# A minibinder against a Rosaceae ADP-ribosyl cyclase

The starting design, a 63-residue minibinder, lay with its fourth strand and its helix against an ADP-ribosyl cyclase/cyclic ADP-ribose hydrolase from Rosaceae, possibly a single domain of that protein. All structures and binding outcomes here were computed, not measured.

Target sequence: MARASAPAVFPWKYHVFLSFRGEDTRRGFTDHLYKQLEARGIKTFRDEPELERGTDINPELLKAIDQSRSAIIVLSTNFASSSWCLRELTHIVRCMEEKKRIFPIFYGVEPSDVRHQRGSFGEAFAEHEVNYQEHMEEVNEWRKSLERVANLAGWNSKDCR

Starting design: EEEEVVVVEEEDDDDNYVVVKVKKDKNGKVKKALFILKFKGHLIYFQGKYKDLKLLVKIILSV

Structure prediction before any mutation:
């Protein structure tokens, strides 16, 4: 009797949490996506990065993630250069991965580069490993979060390696 | 379990297009899809269950 007789749109504050690197997509793709989601009545949280500079994650963003049914993650060239985005991503994975409500969008980046932290993702992690040398457990958690998101999309989950 | 990659191309606009690659089970039922879109000069990839991705692609390509 654990299942409701009808699937309910719970009174989530948001249907979708948009996770993105503002530098890459705020004024283009993410703004377009946000507007289209809202036009369809899909209540969407969009971070306001002009208020934050990527130091520590805003507690209001963590709360917004917890109050969101699903997340769309716009993975773009400079996404992983922000420890702020990576911390946000890690929280999203913790909250939503098991329920499979994470929808990655690979914007101008290859899914394999996200999965294996190559290209711009590799460059970003080279810098993080220097800058956060005393916090390598967290840096490794960021790598695992990216792998899980890239694998969660399903296409690359072929082998049990 | 037989993995079969089927490329389905759908072209909509001059500068925007959709390429869909699917994996089907042995009964021919589509399980997973990879959508590749061109949006304002950028390639965008979506991976996952086909039904979930159809809606997202439609939203992105809306005018």
């Amino acid at each position: 009797m654990a299942r409701a007789s009808a699937p309910a749109v719970f009174p989530w504050k948001y249907h979708v949490f948009l996770s993105f690197r503002g530098e890459d997509t705020r004024r283009g793709f993410t703004d377009h996506l946000y507007k289209q989601l809202e036009a369809r009545g899909i209540k969407t949280f969009r971070d306001e990065p002009e208020l934050e500079r990527g130091t520590d994650i805003n507690p209001e963003l963590l709360k917004a993630i917890d109050q969101s049914r699903s997340a769309i993650i716009v993975l773009s060239t400079n996404f992983a250069s922000s420890s702020w985005c990576l911390r946000e991503l890690t929280h999203i994975v913790r909250c939503m991965e098991e329920k499979k409500r994470i929808f990655p969008i690979f914007y101008g980046v290859e899914p394999s580069d996200v999965r294996h932290q190559r290209g711009s993702f590799g460059e970003a992690f080279a810098e993080h490993e220097v800058n956060y040398q005393e916090h390598m457990e967290e840096v490794n958690e960021w790598r695992k979060s990216l792998e899980r998101v890239a694998n969660l999309a399903g296409w690359n989950s072929k082998d049990c390696r | 379990e037989e993995e079969e990659v089927v490329v389905v191309e759908e072209e909509d606009d001059d500068d925007n297009y959709v390429v869909v690659k699917v994996k089907k089970d042995k009964n021919g039922k589509v399980k997973k899809a990879l959508f590749i879109l061109k949006f304002k000069g950028h390639l965008i990839y979506f991976q996952g269950k086909y039904k979930d991705l159809k809606l997202l692609v439609k939203i992105i390509l809306s005018v």

The binder's fourth strand made backbone hydrogen bonds with target Phe106 and Gly108. Its helix rested on target Phe29, Gln36, Leu37, Arg40, Phe103 and Ile105, while its second and third strands met target Trp155. Every substitution below was made in the binder.

## p.Ala33Trp and p.Phe39Thr

Binder Ala33 grazed target Trp155, and binder Phe39 lay against target Phe29 and His32. Changing both was predicted to impair binding, and the starting sequence remained the working design. No reliable pose emerged; losing an aromatic ring or crowding the alanine site could have been responsible.

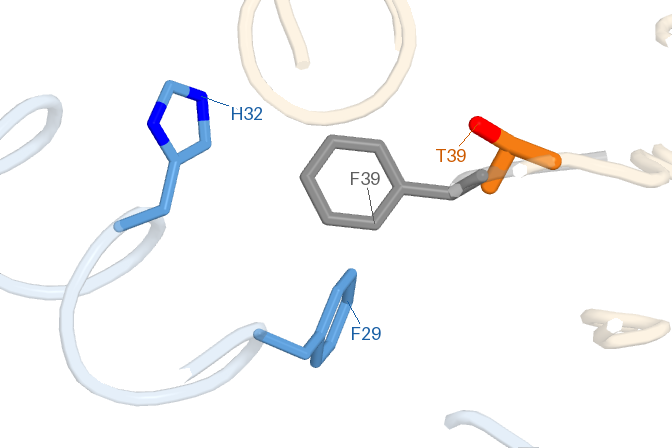
The p.Phe39Thr site beside target Phe29 and His32, with the old side chain gray, the new one orange and target residues blue. These views use one predicted model apiece and draw its polar contacts as dashes; a bond that most other predictions lack is treated as absent in the text.

## p.Leu34Ile and p.Tyr45Glu

Binder Leu34 touched target Trp155. Binder Tyr45 contacted target Phe106, Glu110 and Pro111, hydrogen bonding with the first two. This variant ranked worse and was dropped. Its placement was uncertain, but glutamate would remove a ring and bring negative charge near target Glu110.

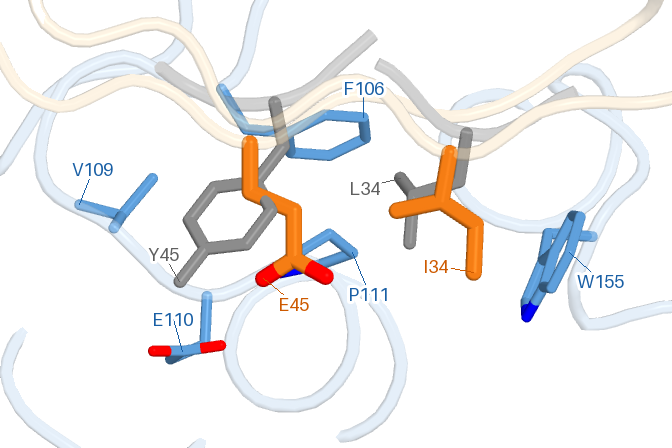
Substitutions p.Tyr45Glu and p.Leu34Ile, overlaid on the earlier pose, near target Phe106, Glu110, Pro111 and Trp155.

## p.Ile44Val, p.Leu56Arg and p.Ser62Asp

Binder Ile44 met target Phe29 and Tyr107, binder Leu56 met target Ile105, and binder Ser62 hydrogen bonded to target Arg40. The combination was predicted to be damaging and was discarded. No dependable arrangement was found, though arginine seemed ill suited to a hydrophobic contact.

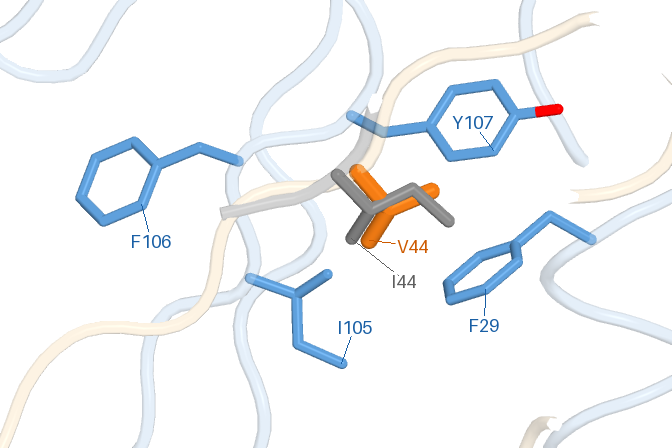
Substitution p.Ile44Val among target Phe29, Ile105, Phe106 and Tyr107.

## p.Leu34Gln, p.Gln47Ile and p.Ile60Leu

Binder Leu34 touched target Trp155, while binder Gln47 contacted target Phe106, Pro111, Ala153 and the Ala150 backbone. Binder Ile60 engaged target Phe29 and His32. Predicted to bind more weakly, the variant was set aside. Without a trustworthy pose, the cause stayed unclear.

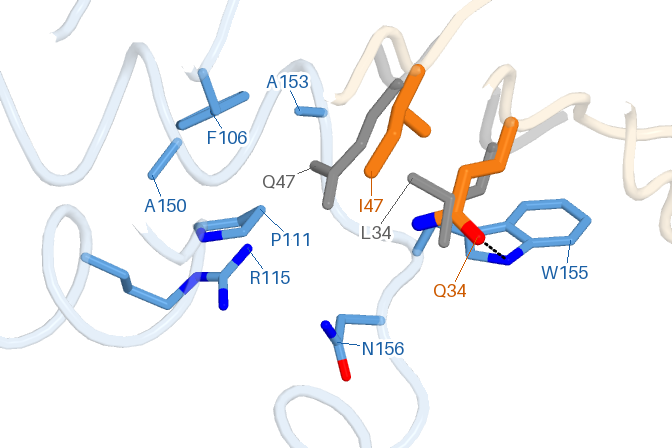
Substitutions p.Gln47Ile and p.Leu34Gln near target Phe106, Pro111, Ala153 and Trp155.

## p.Phe46Ile and p.Gln47Met

Binder Phe46 rested on target Ile105, and binder Gln47 lay against target Phe106, Pro111 and Ala153, hydrogen bonding to the target Ala150 backbone. The pair was predicted to improve binding greatly and entered the working design. Ile46 kept its contact. Met47 gave up the hydrogen bond but retained the packing and reached target Trp155. Flexible, nonpolar methionine probably suited this hydrophobic hollow, and isoleucine favors strands, so either could have contributed.

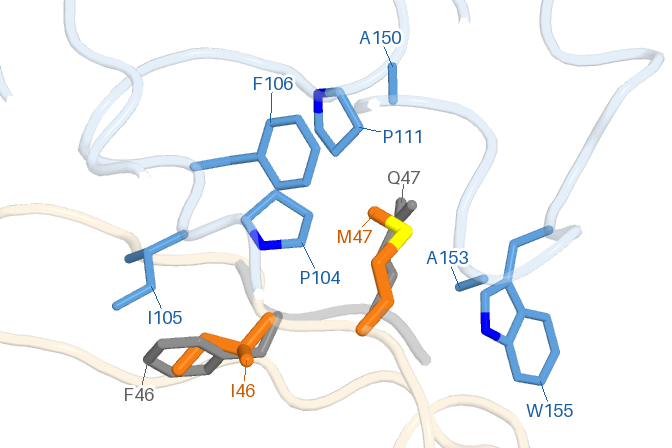
Substitutions p.Gln47Met and p.Phe46Ile beside target Ile105, Phe106, Pro111, Ala153 and Trp155.

## p.Lys21Ile, p.Lys23Arg and p.Leu43Met

Both binder lysines leaned on target Trp155, and the binder Leu43 backbone bonded to target Gly108. The substitutions were predicted to be tolerated, with little net change, and were not adopted. Those contacts persisted, and binder Arg23 added a salt bridge to target Asp159 and a hydrogen bond to the target Gly154 backbone. Contacts shifted elsewhere, and binder Phe39 and Ile44 left target Phe29, perhaps offsetting the gains.

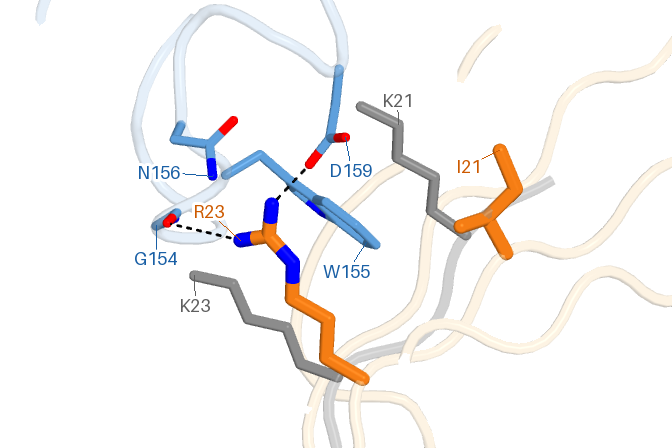
Substitutions p.Lys23Arg and p.Lys21Ile near target Gly154, Trp155 and Asp159.

## p.Lys32Ile, p.Ile44Tyr and p.Ile60Thr

Binder Lys32 skimmed the target's Trp155 loop, while binder Ile44 and Ile60 both touched target Phe29. The variant ranked far worse and was abandoned. It had no convincing pose; bulky tyrosine and polar threonine may have disturbed the packing around that ring.

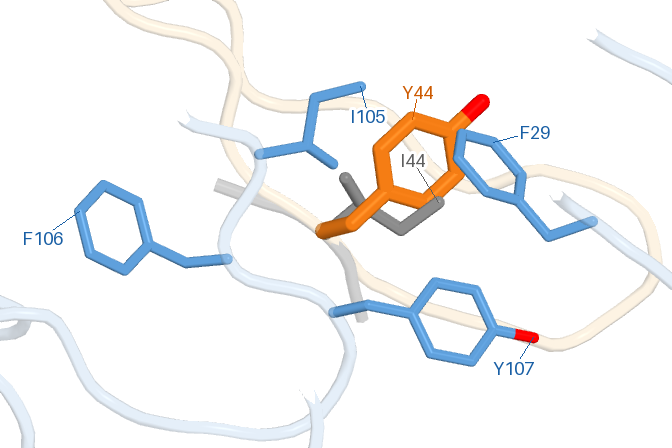
Substitution p.Ile44Tyr beside target Phe29 and Tyr107.

## p.Lys21Trp, p.Met47Thr and p.Gly48Tyr

Binder Lys21 touched target Trp155, binder Met47 occupied the hollow by target Phe106, and binder Gly48 brushed target Ala153 and Trp155. These changes were predicted to impair binding severely and were rejected. The binder could not be placed reliably. Threonine was possibly too short for the hollow, or the new rings too large.

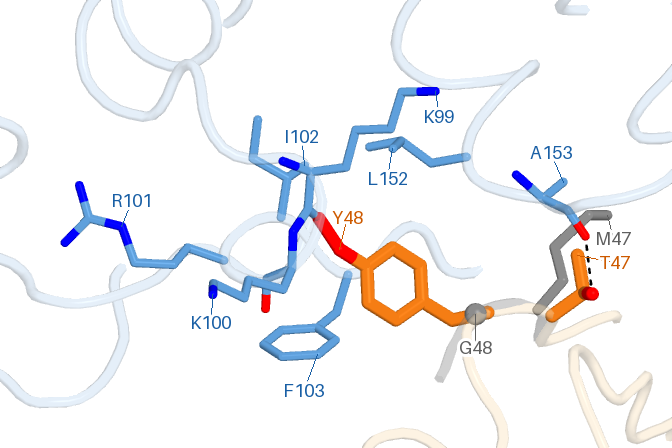
Substitutions p.Met47Thr and p.Gly48Tyr near target Phe103, Leu152 and Ala153.

## p.Lys23Phe, p.Leu34Met and p.Ile60Lys

Binder Lys23 and Leu34 contacted target Trp155, and binder Ile60 met target Phe29 and His32. Much weaker binding was predicted, so the working design stood. The pose was unresolved, but a charge in place of nonpolar packing at position 60 was a plausible liability.

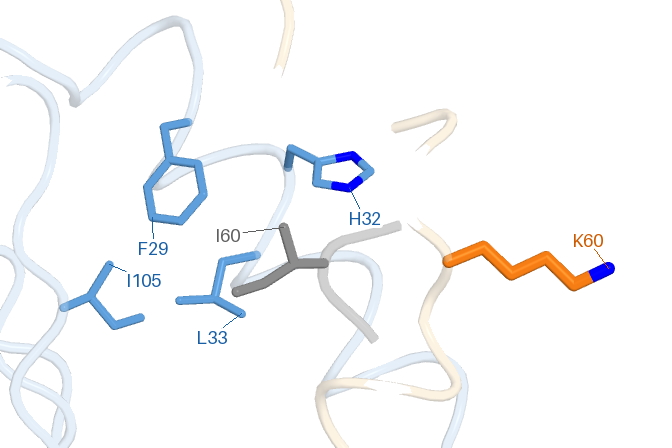
Substitution p.Ile60Lys, overlaid on the earlier pose, near target Phe29, His32 and Leu33.

## p.Leu56Val, p.Lys58His and p.Ser62Ile

Binder Leu56 packed against target Ile105, and binder Lys58 grazed target Arg40. Binder Ser62 touched target Gln36 and hydrogen bonded to target His32 and Arg40. This variant ranked worse and was not kept. His58 gained a hydrogen bond to target Arg40, but Ile62 lost both of serine's bonds and Val56 scarcely reached target Ile105. The losses apparently outweighed the gain.

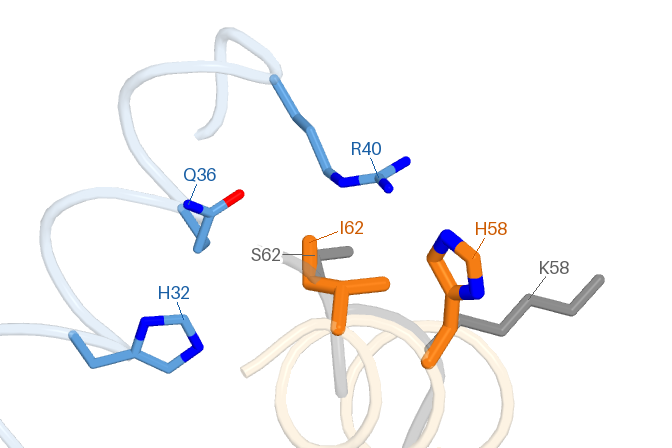
Substitutions p.Ser62Ile and p.Lys58His beside target His32, Gln36 and Arg40.

## p.His42Ile, p.Leu43Pro and p.Ile44Val

Binder His42 packed and hydrogen bonded with target Tyr107, binder Leu43 paired with target Gly108, and binder Ile44 touched target Phe29 and Tyr107. The trio was predicted to be advantageous and became part of the working design. Ile42 and Val44 kept only their packing on target Tyr107, and Pro43 preserved the backbone bond. Contacts alone did not explain the gain, though proline may have stiffened the strand's beginning. Valine's presence here suggested that its earlier companions, Arg56 and Asp62, were the likelier problem in that variant.

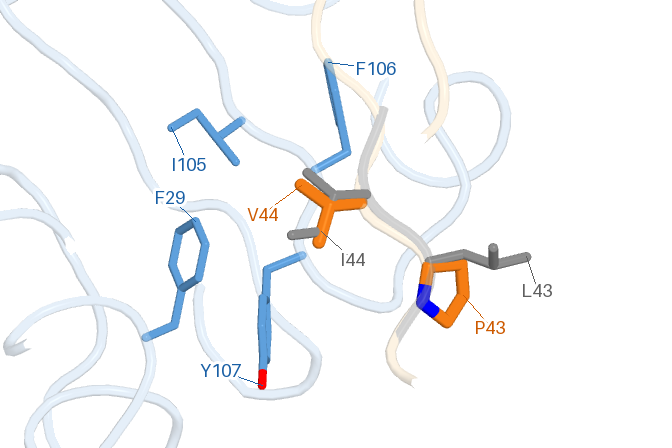
Substitutions p.Ile44Val and p.Leu43Pro near target Phe29, Phe106 and Tyr107.

## p.Phe39Trp, p.Ile42Phe and p.Ser62Glu

Binder Phe39 contacted target Phe29 and His32, binder Ile42 touched target Tyr107, and binder Ser62 engaged target His32, Gln36 and Arg40. The variant was predicted to bind more weakly and went no further. Yet Trp39 also reached target Gly28, Phe42 kept its packing, and Glu62 formed a salt bridge with target Arg40. These contacts left the decline unexplained.

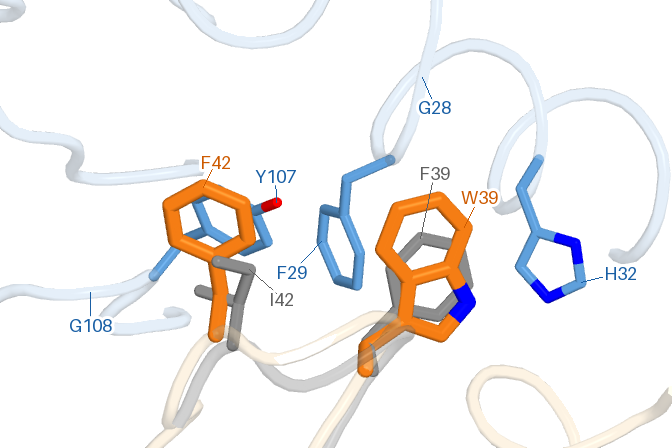
Substitutions p.Phe39Trp and p.Ile42Phe near target Gly28, Phe29, His32 and Tyr107.

## p.Lys23Arg and p.Phe39Tyr

Binder Lys23 now only brushed target Gly154 and Trp155, while binder Phe39 lay on target Phe29 and His32. The pair ranked worse and was dropped. Arg23 engaged both loop residues more closely. Tyr39 touched target Phe29 and Tyr107 and hydrogen bonded to target His32, which lost its bonds to the backbone of binder Ile60 and Ser62. The new hydroxyl may have competed for that histidine.

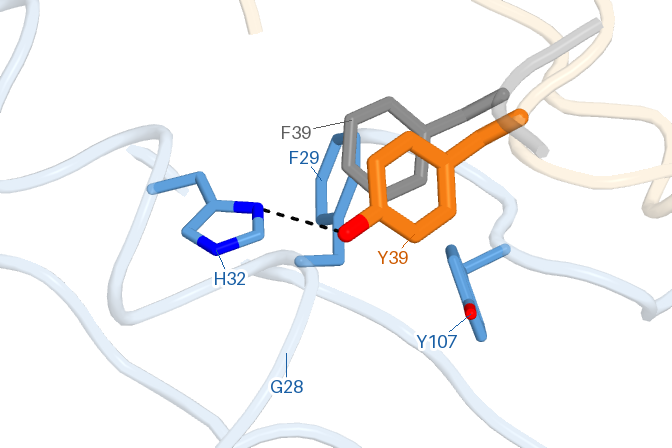
Substitution p.Phe39Tyr among target Phe29, His32 and Tyr107.

## p.Glu1Lys, p.Gly48Phe and p.Ile60Leu

Binder Glu1 had no lasting target contact, binder Gly48 grazed target Ala153, and binder Ile60 engaged target Phe29 and His32. The set was predicted to be highly damaging and was discarded. Lys1 stayed clear, Phe48 reached target Phe103 and Pro104, and Leu60 kept its packing but lost the backbone bond to target His32. That loss, or strain from replacing glycine, might have been responsible.

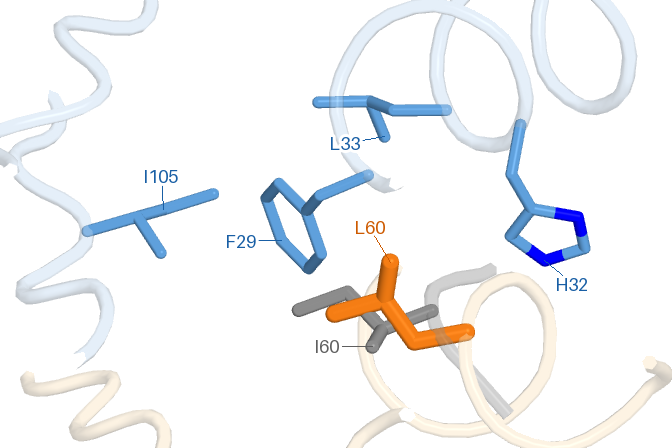
Substitution p.Ile60Leu near target Phe29, His32 and Leu33.

## p.Glu1Thr, p.Lys32Leu and p.Val44Glu

Binder Glu1 made no stable contact, binder Lys32 touched target Gly154, and binder Val44 rested on target Tyr107. Ranking far worse, the variant left the working design unchanged. No credible pose resulted; a carboxylate at the nonpolar position 44 seemed the likeliest cause.

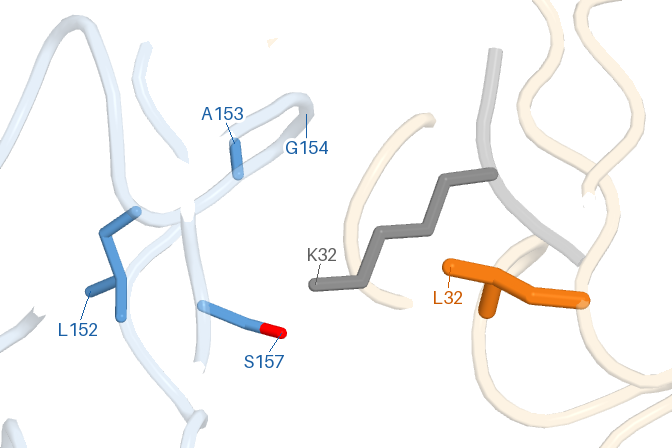
Substitution p.Lys32Leu, overlaid on the earlier pose, near target Ala153 and Gly154.

## p.Leu56Glu, p.Ile59Val and p.Ile60Gln

In the binder's helix, Leu56 met target Ile105, Ile59 met target Gln36, Leu37 and Arg40, and Ile60 met target Phe29 and His32. Replacing all three was predicted to impair binding sharply, and none was retained. The placement was uncertain, probably because the helix had lost much of its hydrophobic face.

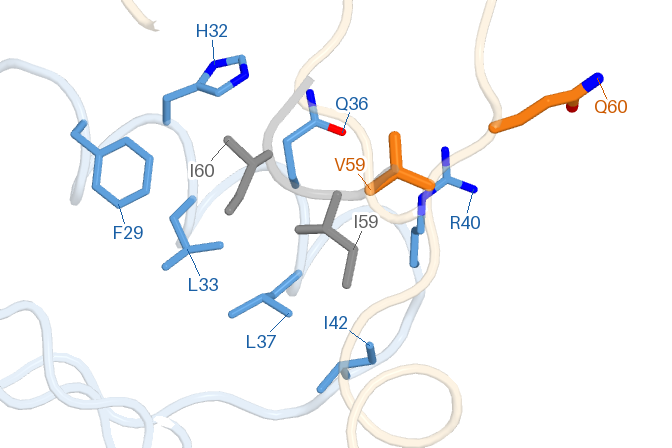
Substitutions p.Ile59Val and p.Ile60Gln near target Phe29, His32, Leu37 and Arg40.

## p.Val5Lys, p.Val20Leu and p.Val63Gln

Binder Val5 and Val20 had no consistent target contacts, and binder Val63 only skimmed target Gln36. The variant was predicted to bind more tightly and became the working design. The new residues were just as peripheral, and binder Ile59 lost its packing on target Gln36. The interface offered no explanation, although the binder's own fold may have benefited.

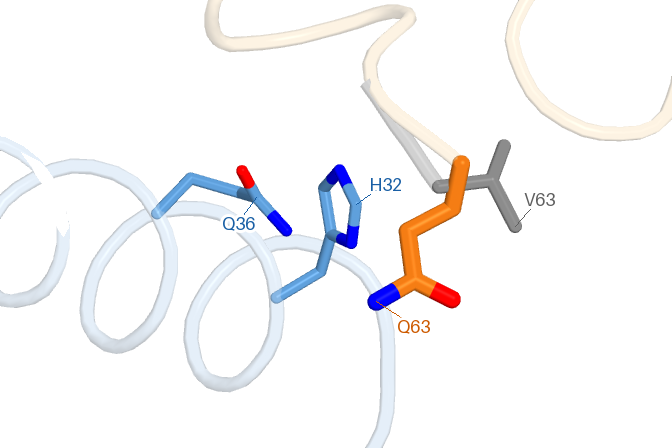
Substitution p.Val63Gln beside target His32 and Gln36.

## The final design and the target's preferences

That last variant was the best overall, ranking far better than the start, with a confidently predicted interface. It carried p.Val5Lys, p.Val20Leu, p.His42Ile, p.Leu43Pro, p.Ile44Val, p.Phe46Ile, p.Gln47Met and p.Val63Gln.

Final design: EEEEKVVVEEEDDDDNYVVLKVKKDKNGKVKKALFILKFKGIPVYIMGKYKDLKLLVKIILSQ

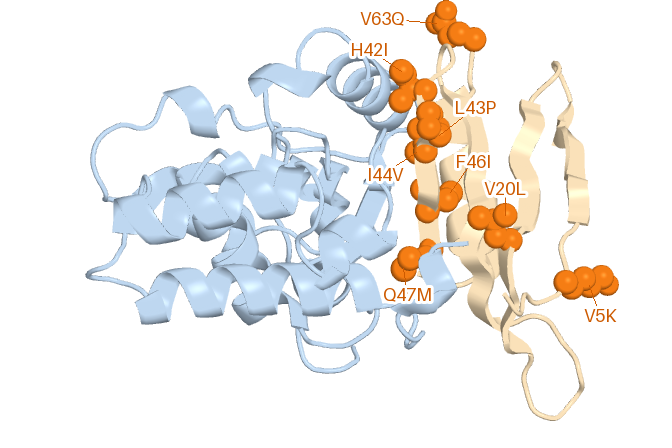
The final complex, with the target pale blue, the binder pale orange and side chains differing from the start as orange spheres.

Because substitutions always came in groups, preferences at individual positions remained inferences. The predictions favored a strand paired with target Phe106 and Gly108 through the backbone of binder Tyr45 and Pro43. Along it, they favored branched nonpolar side chains at binder positions 42, 44 and 46, against target Tyr107 and Ile105. Tyrosine suited position 45, by target Glu110, and flexible methionine suited position 47, by target Phe106, Pro111 and Ala153.

They also favored a hydrophobic helix face of binder Leu56, Ile59 and Ile60, with binder Phe39 against target Phe29 and His32, and binder Ser62 hydrogen bonding to target Arg40. On this computed evidence, the changes to avoid were charged or polar residues at binder positions 44, 56 and 60, an acid at 45, and larger rings at 39 or any ring at 48. Added salt bridges at the rim brought no net predicted benefit in the variants that formed them.